An antibody Fv against a DNA-binding protein from Mycobacteriales

An arginine stands out on the target, a DNA-binding protein from Mycobacteriales, just where a helix gives way to the C-terminal tail. Around it lie nonpolar side chains and stretches of exposed backbone.

Target sequence: MDIRQDLLAAGPTVPLWPTAGNAVGASRSTTYALAQRGEFPAKVLRLGSSYRVVTADLLALLRIENTAA

Starting Fv: VH: EVQLQQSGAELVRAGSSVKMSCKASGYEFTVYPMNWVKQRPGQGLEWIGYIVPSLGIIKYNEKFKGKTTLTVDKSSSTAYMQLRSLTSEDSAVYFCARDEYRGGSYRFGYWGQGTTLTVSS VL: DIQMTQTTSSLSASLGDRVTISCRASQDISNKLNWYQQKPDGTVSLLIYYASNLQSGVPSRFSGSGSGTDYSLTISNLEQEDIATYFCQQTYRLPATFGGGTKLEIK

The two are predicted to dock like this:
């Protein structure tokens, strides 16, 4: 699984599932439940019937190539 | 309700090792990094390091590198910290704290109750 | 490392008072500063994040201000439950560092 490289190469958003869900290690059902409750730990954008996650927030949350404390 | 339950107080002899735990409940364990913080009696707080359970990413404060090992057990939603080669300087209360990121900033939103470690000579 | 200084180590005040606790960083931290409360029983909770944002569930009598290197926590209308030690923390650059704490007592 090359999640780190996939996120670093991604555009400004990624799909909530499978991309963001797999990155945070959640099941499909858990991932959608968190998004529906507004509790997904990275910024979620609702675009019609689909969910997208802001890539920069996901990288920051997961501490990927991060110098901030 | 988010809770971080830490293991009980430890009294250990200098030169030995100890492994303490932080069991998470009320949230999806893998979606947030876990930090560890040291507080010596009557003193301030020192950040030890964090672990990202989903990806296995670990960062140590250089001061604690070589002293500490951070691990997780995803199946039990538990984070662990091992301290080795204990000295009296390691006597402290140790906290786990859940990492949060939003709006460009990090913070420790939820803390465990602390584990008191006493190292005897 | 970025040093965080709380020059007042203990502070005594009366119920209903307004108190201000100061925190200074050794360099600009761009408002990436948090405040934590540690109760006498040892429990720690987040009060303020990103210099001025109130954490959910924290009473509005707590507020944060400041920028650059100088930051403050203000507690208005002081209550008995506010007896605690208050720590600032910078999150601008690893390693995260904390101030030495300010112990608040009610006389």
């Amino acid at each position: 699984m090359d999640i780190r490289q996939d996120l670093l190469a991604a555009g400004p958003t990624v799909p909530l599932w499978p991309t963001a869900g797999n990155a945070v290690g959640a099941s499909r059902s858990t991932t959608y439940a968190l998004a529906q409750r507004g509790e997904f730990p990275a910024k979620v954008l609702r675009l019609g019937s689909s969910y997208r996650v802001v890539t920069a927030d996901l990288l920051a949350l997961l501490r990927i190539e991060n110098t901030a404390a | 309700e988010v809770q971080l339950q830490q293991s009980g107080a430890e009294l250990v002899r200098a030169g030995s090792s100890v492994k303490m735990s932080c069991k998470a409940s009320g949230y999806e364990f893998t979606v947030y990094p876990m930090n560890w913080v040291k507080q010596r009696p009557g003193q301030g707080l020192e950040w030890i390091g964090y672990i990202v359970p989903s990806l296995g990413i670990i960062k140590y404060n250089e001061k604690f590198k070589g002293k500490t090992t951070l691990t997780v057990d995803k199946s039990s939603s538990t984070a662990y910290m091992q301290l080795r080669s204990l000295t009296s300087e390691d006597s402290a209360v140790y906290f786990c704290a859940r990492d949060e990121y939003r709006g460009g900033s990090y913070r420790f939103g939820y803390w465990g109750q602390g584990t008191t470690l006493t190292v005897s000579s | 490392d970025i040093q965080m200084t709380q020059t007042t180590s203990s502070l005594s005040a009366s119920l209903g008072d307004r108190v201000t606790i100061s925190c200074r960083a050794s360099q600009d931290i761009s408002n990436k500063l948090n405040w934590y409360q540690q109760k006498p029983d040892g429990t720690v909770s987040l009060l303020i994040y990103y210099a001025s944002n109130l954490q959910s569930g924290v009473p509005s009598r707590f507020s944060g201000s400041g920028s650059g290197t100088d930051y403050s926590l203000t507690i208005s209308n002081l209550e008995q439950e506010d007896i605690a030690t208050y720590f600032c923390q910078q999150t601008y650059r690893l390693p995260a560092t904390f101030g030495g704490g300010t112990k608040l007592e009610i006389k």

HC and LC mark the antibody's heavy and light chains, each numbered sequentially. All structures here are computed, and effects on binding are estimated from them rather than measured. Each trial edits the best design so far, called the reference, and its edits are carried forward only if it becomes the new reference.

1. The first edit is aspartate in place of HC Ile57, a CDR-H2 residue resting against target Arg4. When it is introduced, predicted binding improves, and the variant becomes the reference. Asp57 forms a salt bridge with Arg4. Pairing the charge presumably outweighs the contacts HC Tyr106 loses with the target's tail.

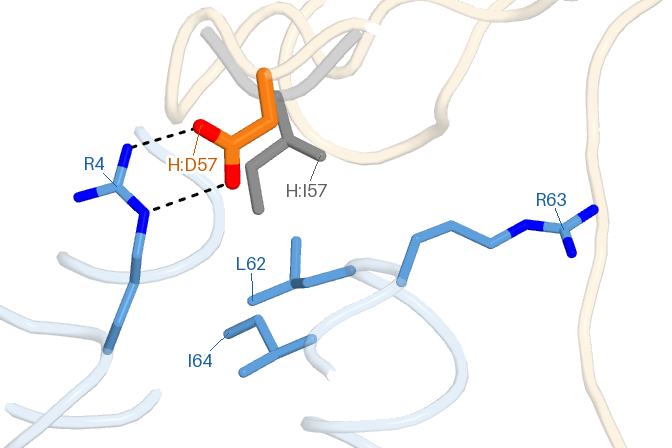
Aspartate in place of HC Ile57 near target Arg4, with the old side chain gray, the new one orange and target residues blue. Throughout, dashed lines are the polar contacts of just the one model drawn; the description keeps to bonds found in a majority of the models.

2. Isoleucine in place of HC Pro53, which has no steady target contact, accompanies glutamate in place of HC Asp99, the CDR-H3 salt-bridge partner of target Arg63. The variant behaves as an improved binder in the model and becomes the reference. Glu99 keeps the bridge, Ile53 makes no steady contact, and HC Pro33 leaves target Leu61. The contacts do not explain the gain.

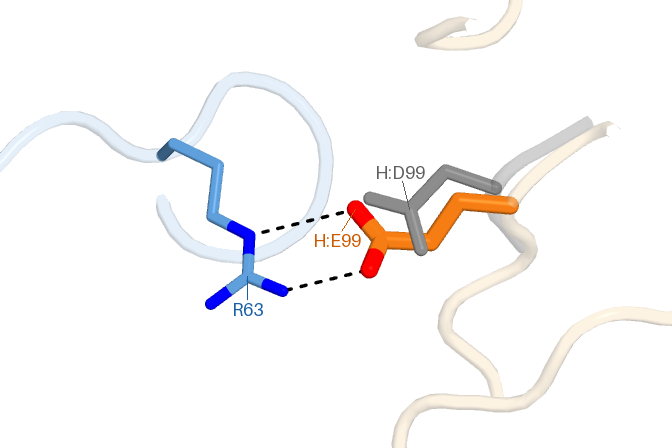
Glutamate in place of HC Asp99, beside target Arg63.

3. CDR-H2 receives arginine in place of HC Tyr50, which lies against target Arg63, and aspartate in place of HC Leu55, which touches target Arg4, Leu62 and Ile64 and makes a backbone hydrogen bond with Arg4. Given both, the Fv is expected to bind far worse. No reliable pose emerges. Like charge near Arg63 and a carboxylate among nonpolar groups are both plausible causes.

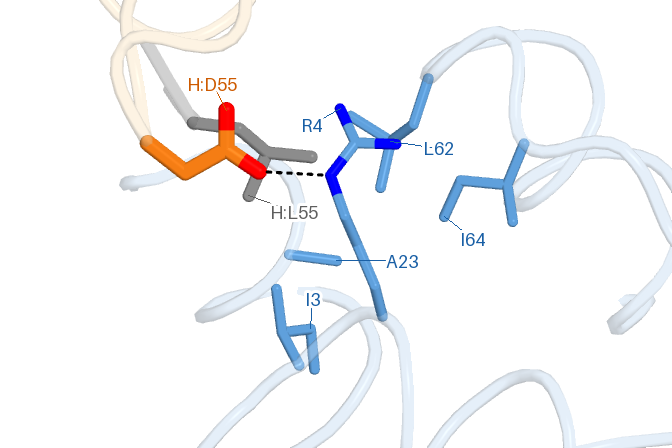
Aspartate in place of HC Leu55, with target Ile3, Arg4, Leu62 and Ile64.

4. The edit is phenylalanine in place of HC Leu55, at the same patch of target Arg4, Leu62 and Ile64. By prediction, it makes the binder inferior to the reference. The ring keeps Leu62 and Ile64 and reaches target Ile3, but loses Arg4, hydrogen bond included. Shape seems to matter here as well as nonpolar character.

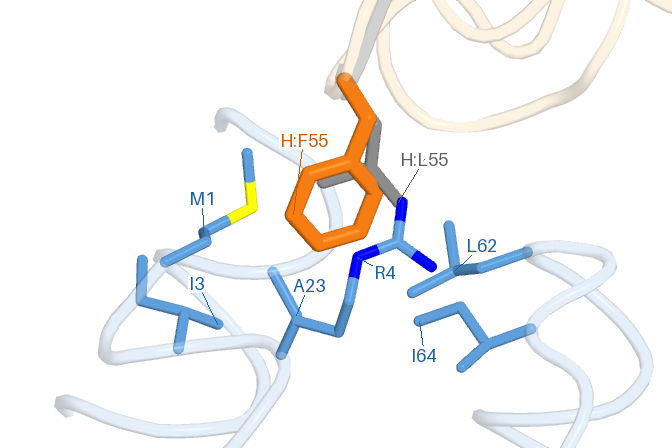
Phenylalanine in place of HC Leu55, with target Ile3, Arg4, Leu62 and Ile64.

5. Asparagine in place of HC Tyr32, a CDR-H1 contact for target Pro41, comes with lysine in place of HC Glu99, the partner of target Arg63. In the calculations, the pair appears to compromise binding severely. Asn32 only grazes Pro41. Lys99 hydrogen-bonds to the backbone of target Ala60 and Leu61 but sits close to Arg63, while HC Tyr106 loses Ala60. Repulsion and lost packing may both contribute.

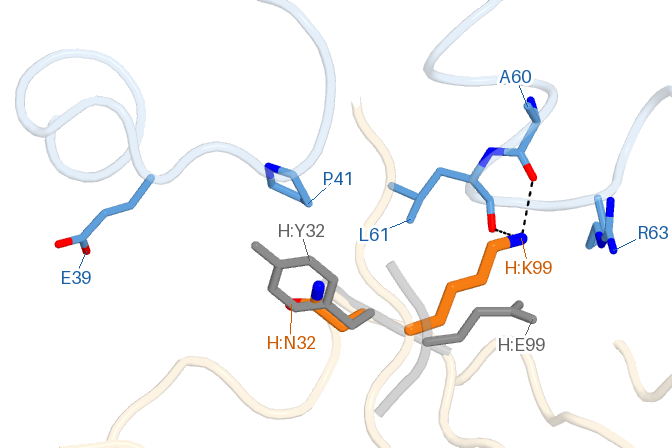
Lysine in place of HC Glu99 and asparagine in place of HC Tyr32, with target Pro41, Ala60, Leu61 and Arg63.

6. CDR-H3 takes aspartate in place of HC Arg102, which hydrogen-bonds to the backbone of target Phe40, and tryptophan in place of HC Tyr106, which lies against target Ala60 and Arg63 and bonds to the Ala60 backbone. The variant is predicted to have lower affinity. Trp106 reproduces the tyrosine's contacts, whereas Asp102 makes no steady contact. Either the new charge or the larger ring could be responsible.

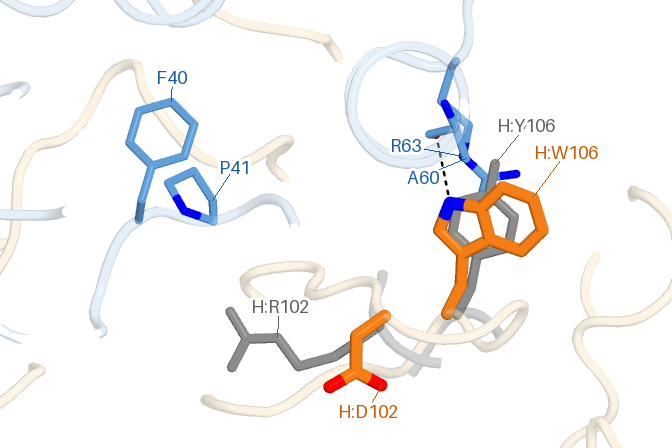
Tryptophan in place of HC Tyr106 and aspartate in place of HC Arg102, with target Phe40, Ala60 and Arg63.

7. The edit is tyrosine in place of HC Ser54, which hydrogen-bonds to the backbone of target Ala23 and touches target Val24. When it enters the reference, predicted binding declines sharply. The ring spreads over target Ile3, Ala23, Val24 and Gly25, but the Ala23 bond disappears, as does that between HC Leu55 and target Arg4. Its bulk probably disturbs the seating of CDR-H2.

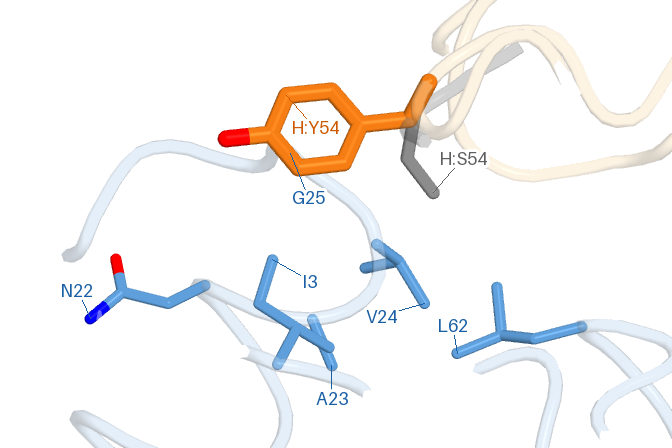
Tyrosine in place of HC Ser54, with target Ile3, Ala23, Val24 and Gly25.

8. Glutamine goes in place of HC Glu28, a CDR-H1 residue touching target Thr30. The modelled variant behaves much like the reference, which stands. Gln28 keeps the contact, suggesting that the charge contributes little.

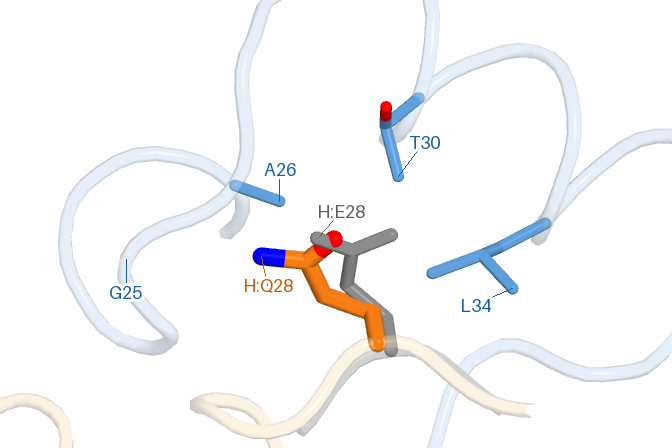
Glutamine in place of HC Glu28, beside target Thr30.

9. The edit is phenylalanine in place of HC Val52, which sits against target Leu62 and Arg63. With it, the Fv is predicted to bind far worse. Phe52 touches target Leu61 and Leu62 but not Arg63. HC Thr30 loses its hydrogen bonds to the backbone of target Val24 and Gly25, and HC Ser54 switches from Ala23 to Val24. Although HC Tyr32 gains a bond to the target Glu39 backbone, the ring seems too large for this space.

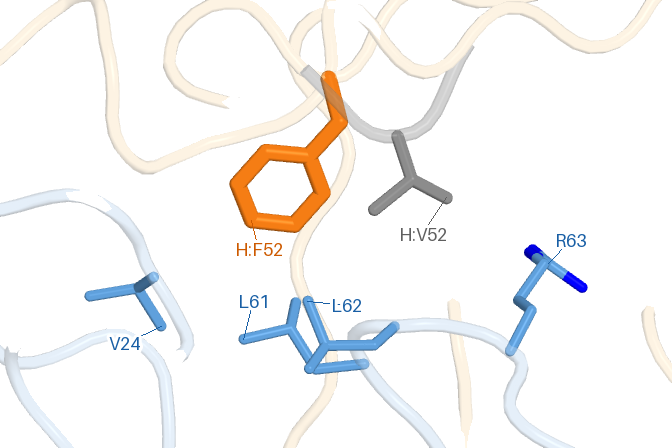
Phenylalanine in place of HC Val52, with target Val24, Leu61, Leu62 and Arg63.

10. Isoleucine in place of HC Val31, which touches target Val24 and Pro41, is paired with aspartate in place of HC Glu99, the partner of target Arg63. Together they make the binder superior in predicted binding, and it becomes the reference. Ile31 also reaches target Leu34. Asp99 keeps the bridge, and HC Tyr106 regains target Asn66, Ala68 and Ala69. Fuller packing may explain the gain, though neither edit is isolated.

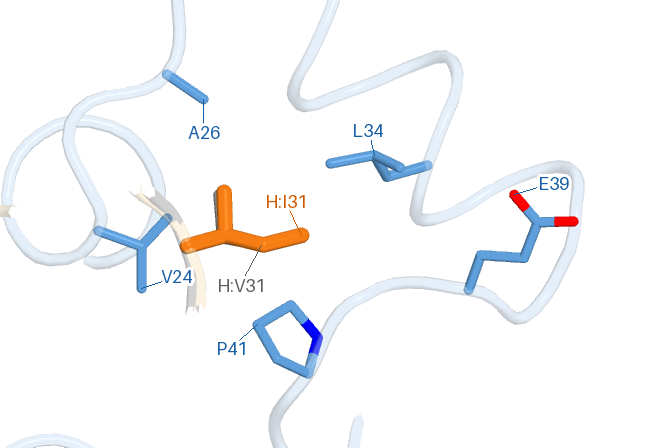
Isoleucine in place of HC Val31, with target Val24, Leu34 and Pro41.

11. Glutamine in place of HC Tyr106, which spans target Ala60, Arg63 and the tail, joins valine in place of LC Leu94, a CDR-L3 residue lying along target Thr67 to Ala69. The computed effect on binding appears neutral, and neither is kept. Gln106 retains Arg63 and the Ala60 hydrogen bond, and Val94 keeps a backbone-to-backbone bond with Thr67. Both shed tail contacts, which may be dispensable or offset by new packing from HC Tyr101 and LC Ala96.

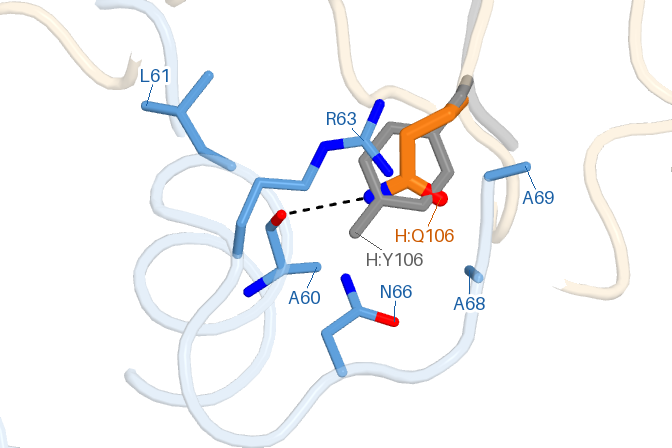
Glutamine in place of HC Tyr106, with target Ala60, Arg63, Asn66, Ala68 and Ala69.

12. The edit is phenylalanine in place of LC Arg93, which only brushes target Thr67 to Ala69. It is predicted to preserve affinity and is not retained. Phe93 is just as peripheral, which probably explains why so different a side chain changes so little.

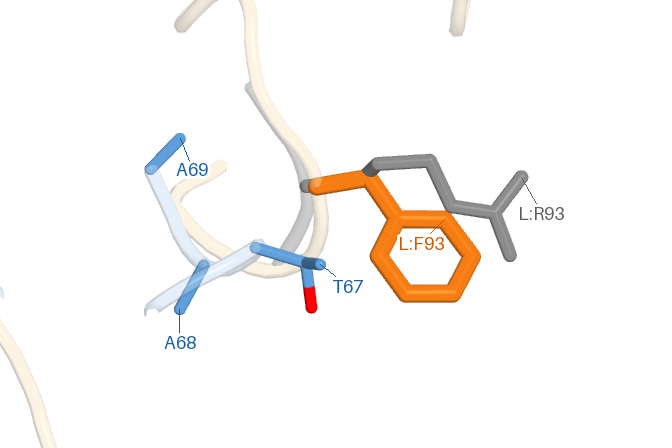
Phenylalanine in place of LC Arg93, near target Thr67, Ala68 and Ala69.

13. Asparagine in place of HC Asp99, the partner of target Arg63, comes with tyrosine in place of LC Thr91, which touches target Ala69 and bonds to it backbone to backbone. When both are introduced, modelled binding declines. Asn99 offers Arg63 a hydrogen bond without charge pairing, and Tyr91 has no steady contact. Either loss could account for the decline.

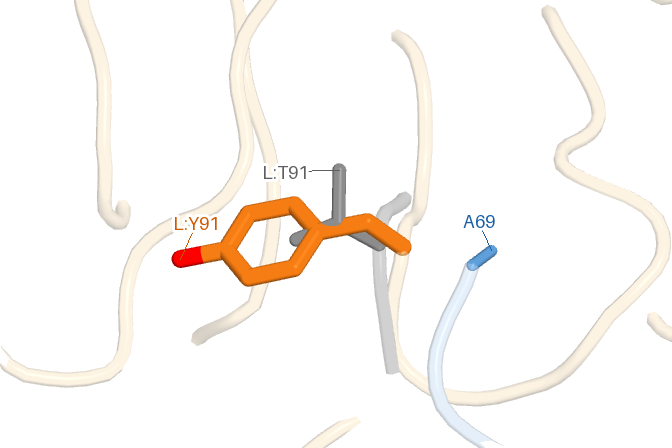
Tyrosine in place of LC Thr91, near target Ala69.

14. Lysine in place of HC Arg102, which bonds to the target Phe40 backbone, accompanies phenylalanine in place of LC Leu94, which follows the tail and bonds to target Thr67. The variant is modelled as roughly equivalent, so the reference stays. Both hydrogen bonds vanish, while Phe94 extends its packing to target Asn66. Neither bond seems essential, so the missing Phe40 bond alone is unlikely to explain trial 6.

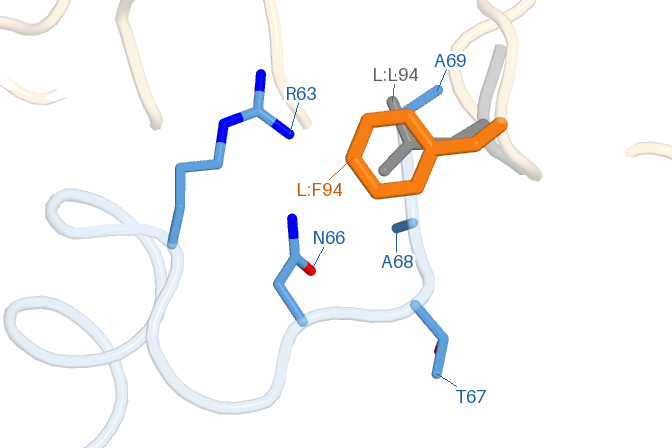
Phenylalanine in place of LC Leu94, with target Asn66, Thr67, Ala68 and Ala69.

15. Arginine in place of HC Tyr50, against target Arg63, is now combined with isoleucine in place of LC Tyr92, which skims the tail. Given these edits, the Fv is expected to bind worse. Arg50 touches Arg63, bringing like charges together, and Ile92 has no steady contact. HC Leu55 also loses target Arg4. Repulsion would fit this trial and trial 3, though neither isolates it.

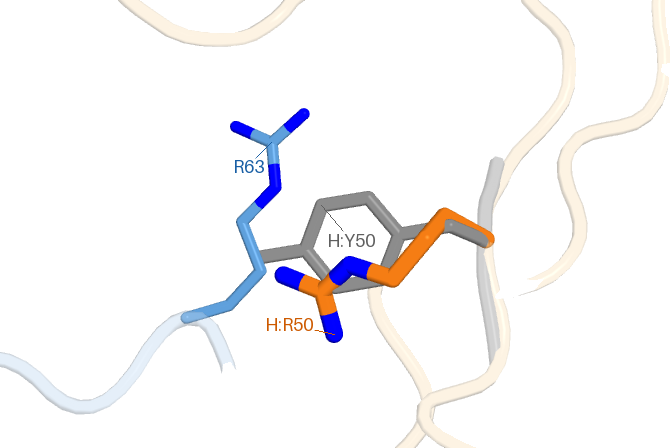
Arginine in place of HC Tyr50, beside target Arg63.

16. Threonine in place of HC Ser54, which bonds to the target Ala23 backbone, joins lysine in place of HC Tyr101, which rests on target Asp57 and Ala60. The pair leaves the binder inferior in predicted binding. Thr54 keeps its bond, but Lys101 touches only Ala60 and forms no bridge with target Asp57. HC Ile31 loses target Leu34, and HC Leu55 loses target Leu62 and its Arg4 bond. Crowding at HC position 54 or loss of the ring may be responsible.

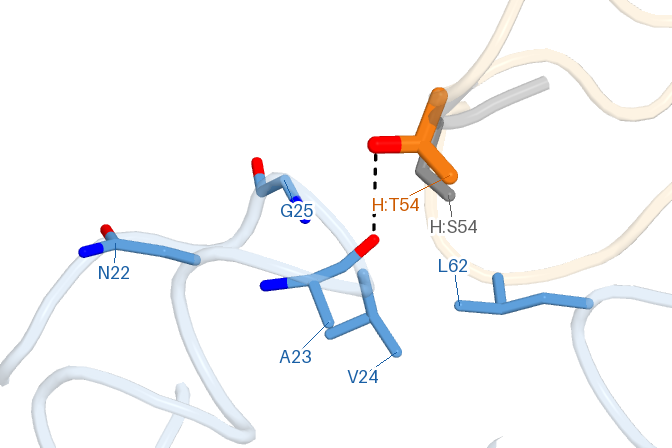
Threonine in place of HC Ser54, with target Ala23, Val24 and Gly25.

The best design comes from trial 10 and differs from the start by HC Ile31, Ile53 and Asp57. It is predicted to bind far better than the starting Fv, with a confidently modelled interface.

Final Fv: VH: EVQLQQSGAELVRAGSSVKMSCKASGYEFTIYPMNWVKQRPGQGLEWIGYIVISLGDIKYNEKFKGKTTLTVDKSSSTAYMQLRSLTSEDSAVYFCARDEYRGGSYRFGYWGQGTTLTVSS VL: DIQMTQTTSSLSASLGDRVTISCRASQDISNKLNWYQQKPDGTVSLLIYYASNLQSGVPSRFSGSGSGTDYSLTISNLEQEDIATYFCQQTYRLPATFGGGTKLEIK

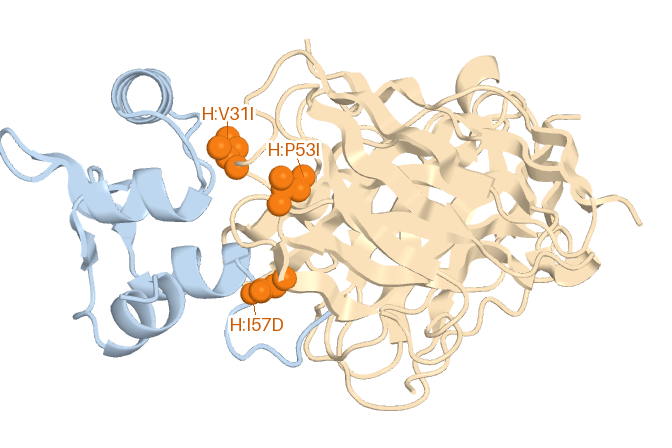
The final complex, with the target pale blue, the Fv pale orange and side chains that differ from the start as orange spheres.

The predictions favor acidic partners for the target's arginines: aspartate at HC 57 for Arg4, and aspartate or glutamate at HC 99 for Arg63. They also favor aliphatic side chains that fit closely: HC Ile31 against target Val24, Leu34 and Pro41, HC Val52 against target Leu62 and Arg63, and HC Leu55 against target Leu62 and Ile64. Small hydroxyl residues, HC Thr30 and Ser54, suit the target backbone from Ala23 to Gly25. HC Tyr32, Tyr50 and Tyr101 and LC Thr91 are prudent to keep, although each is changed only alongside another edit. HC 28 and LC 93 and 94 appear tolerant, as does HC 106 toward glutamine. The predictions disfavor positive charge beside target Arg63 and aromatic bulk at HC 52, 54 or 55.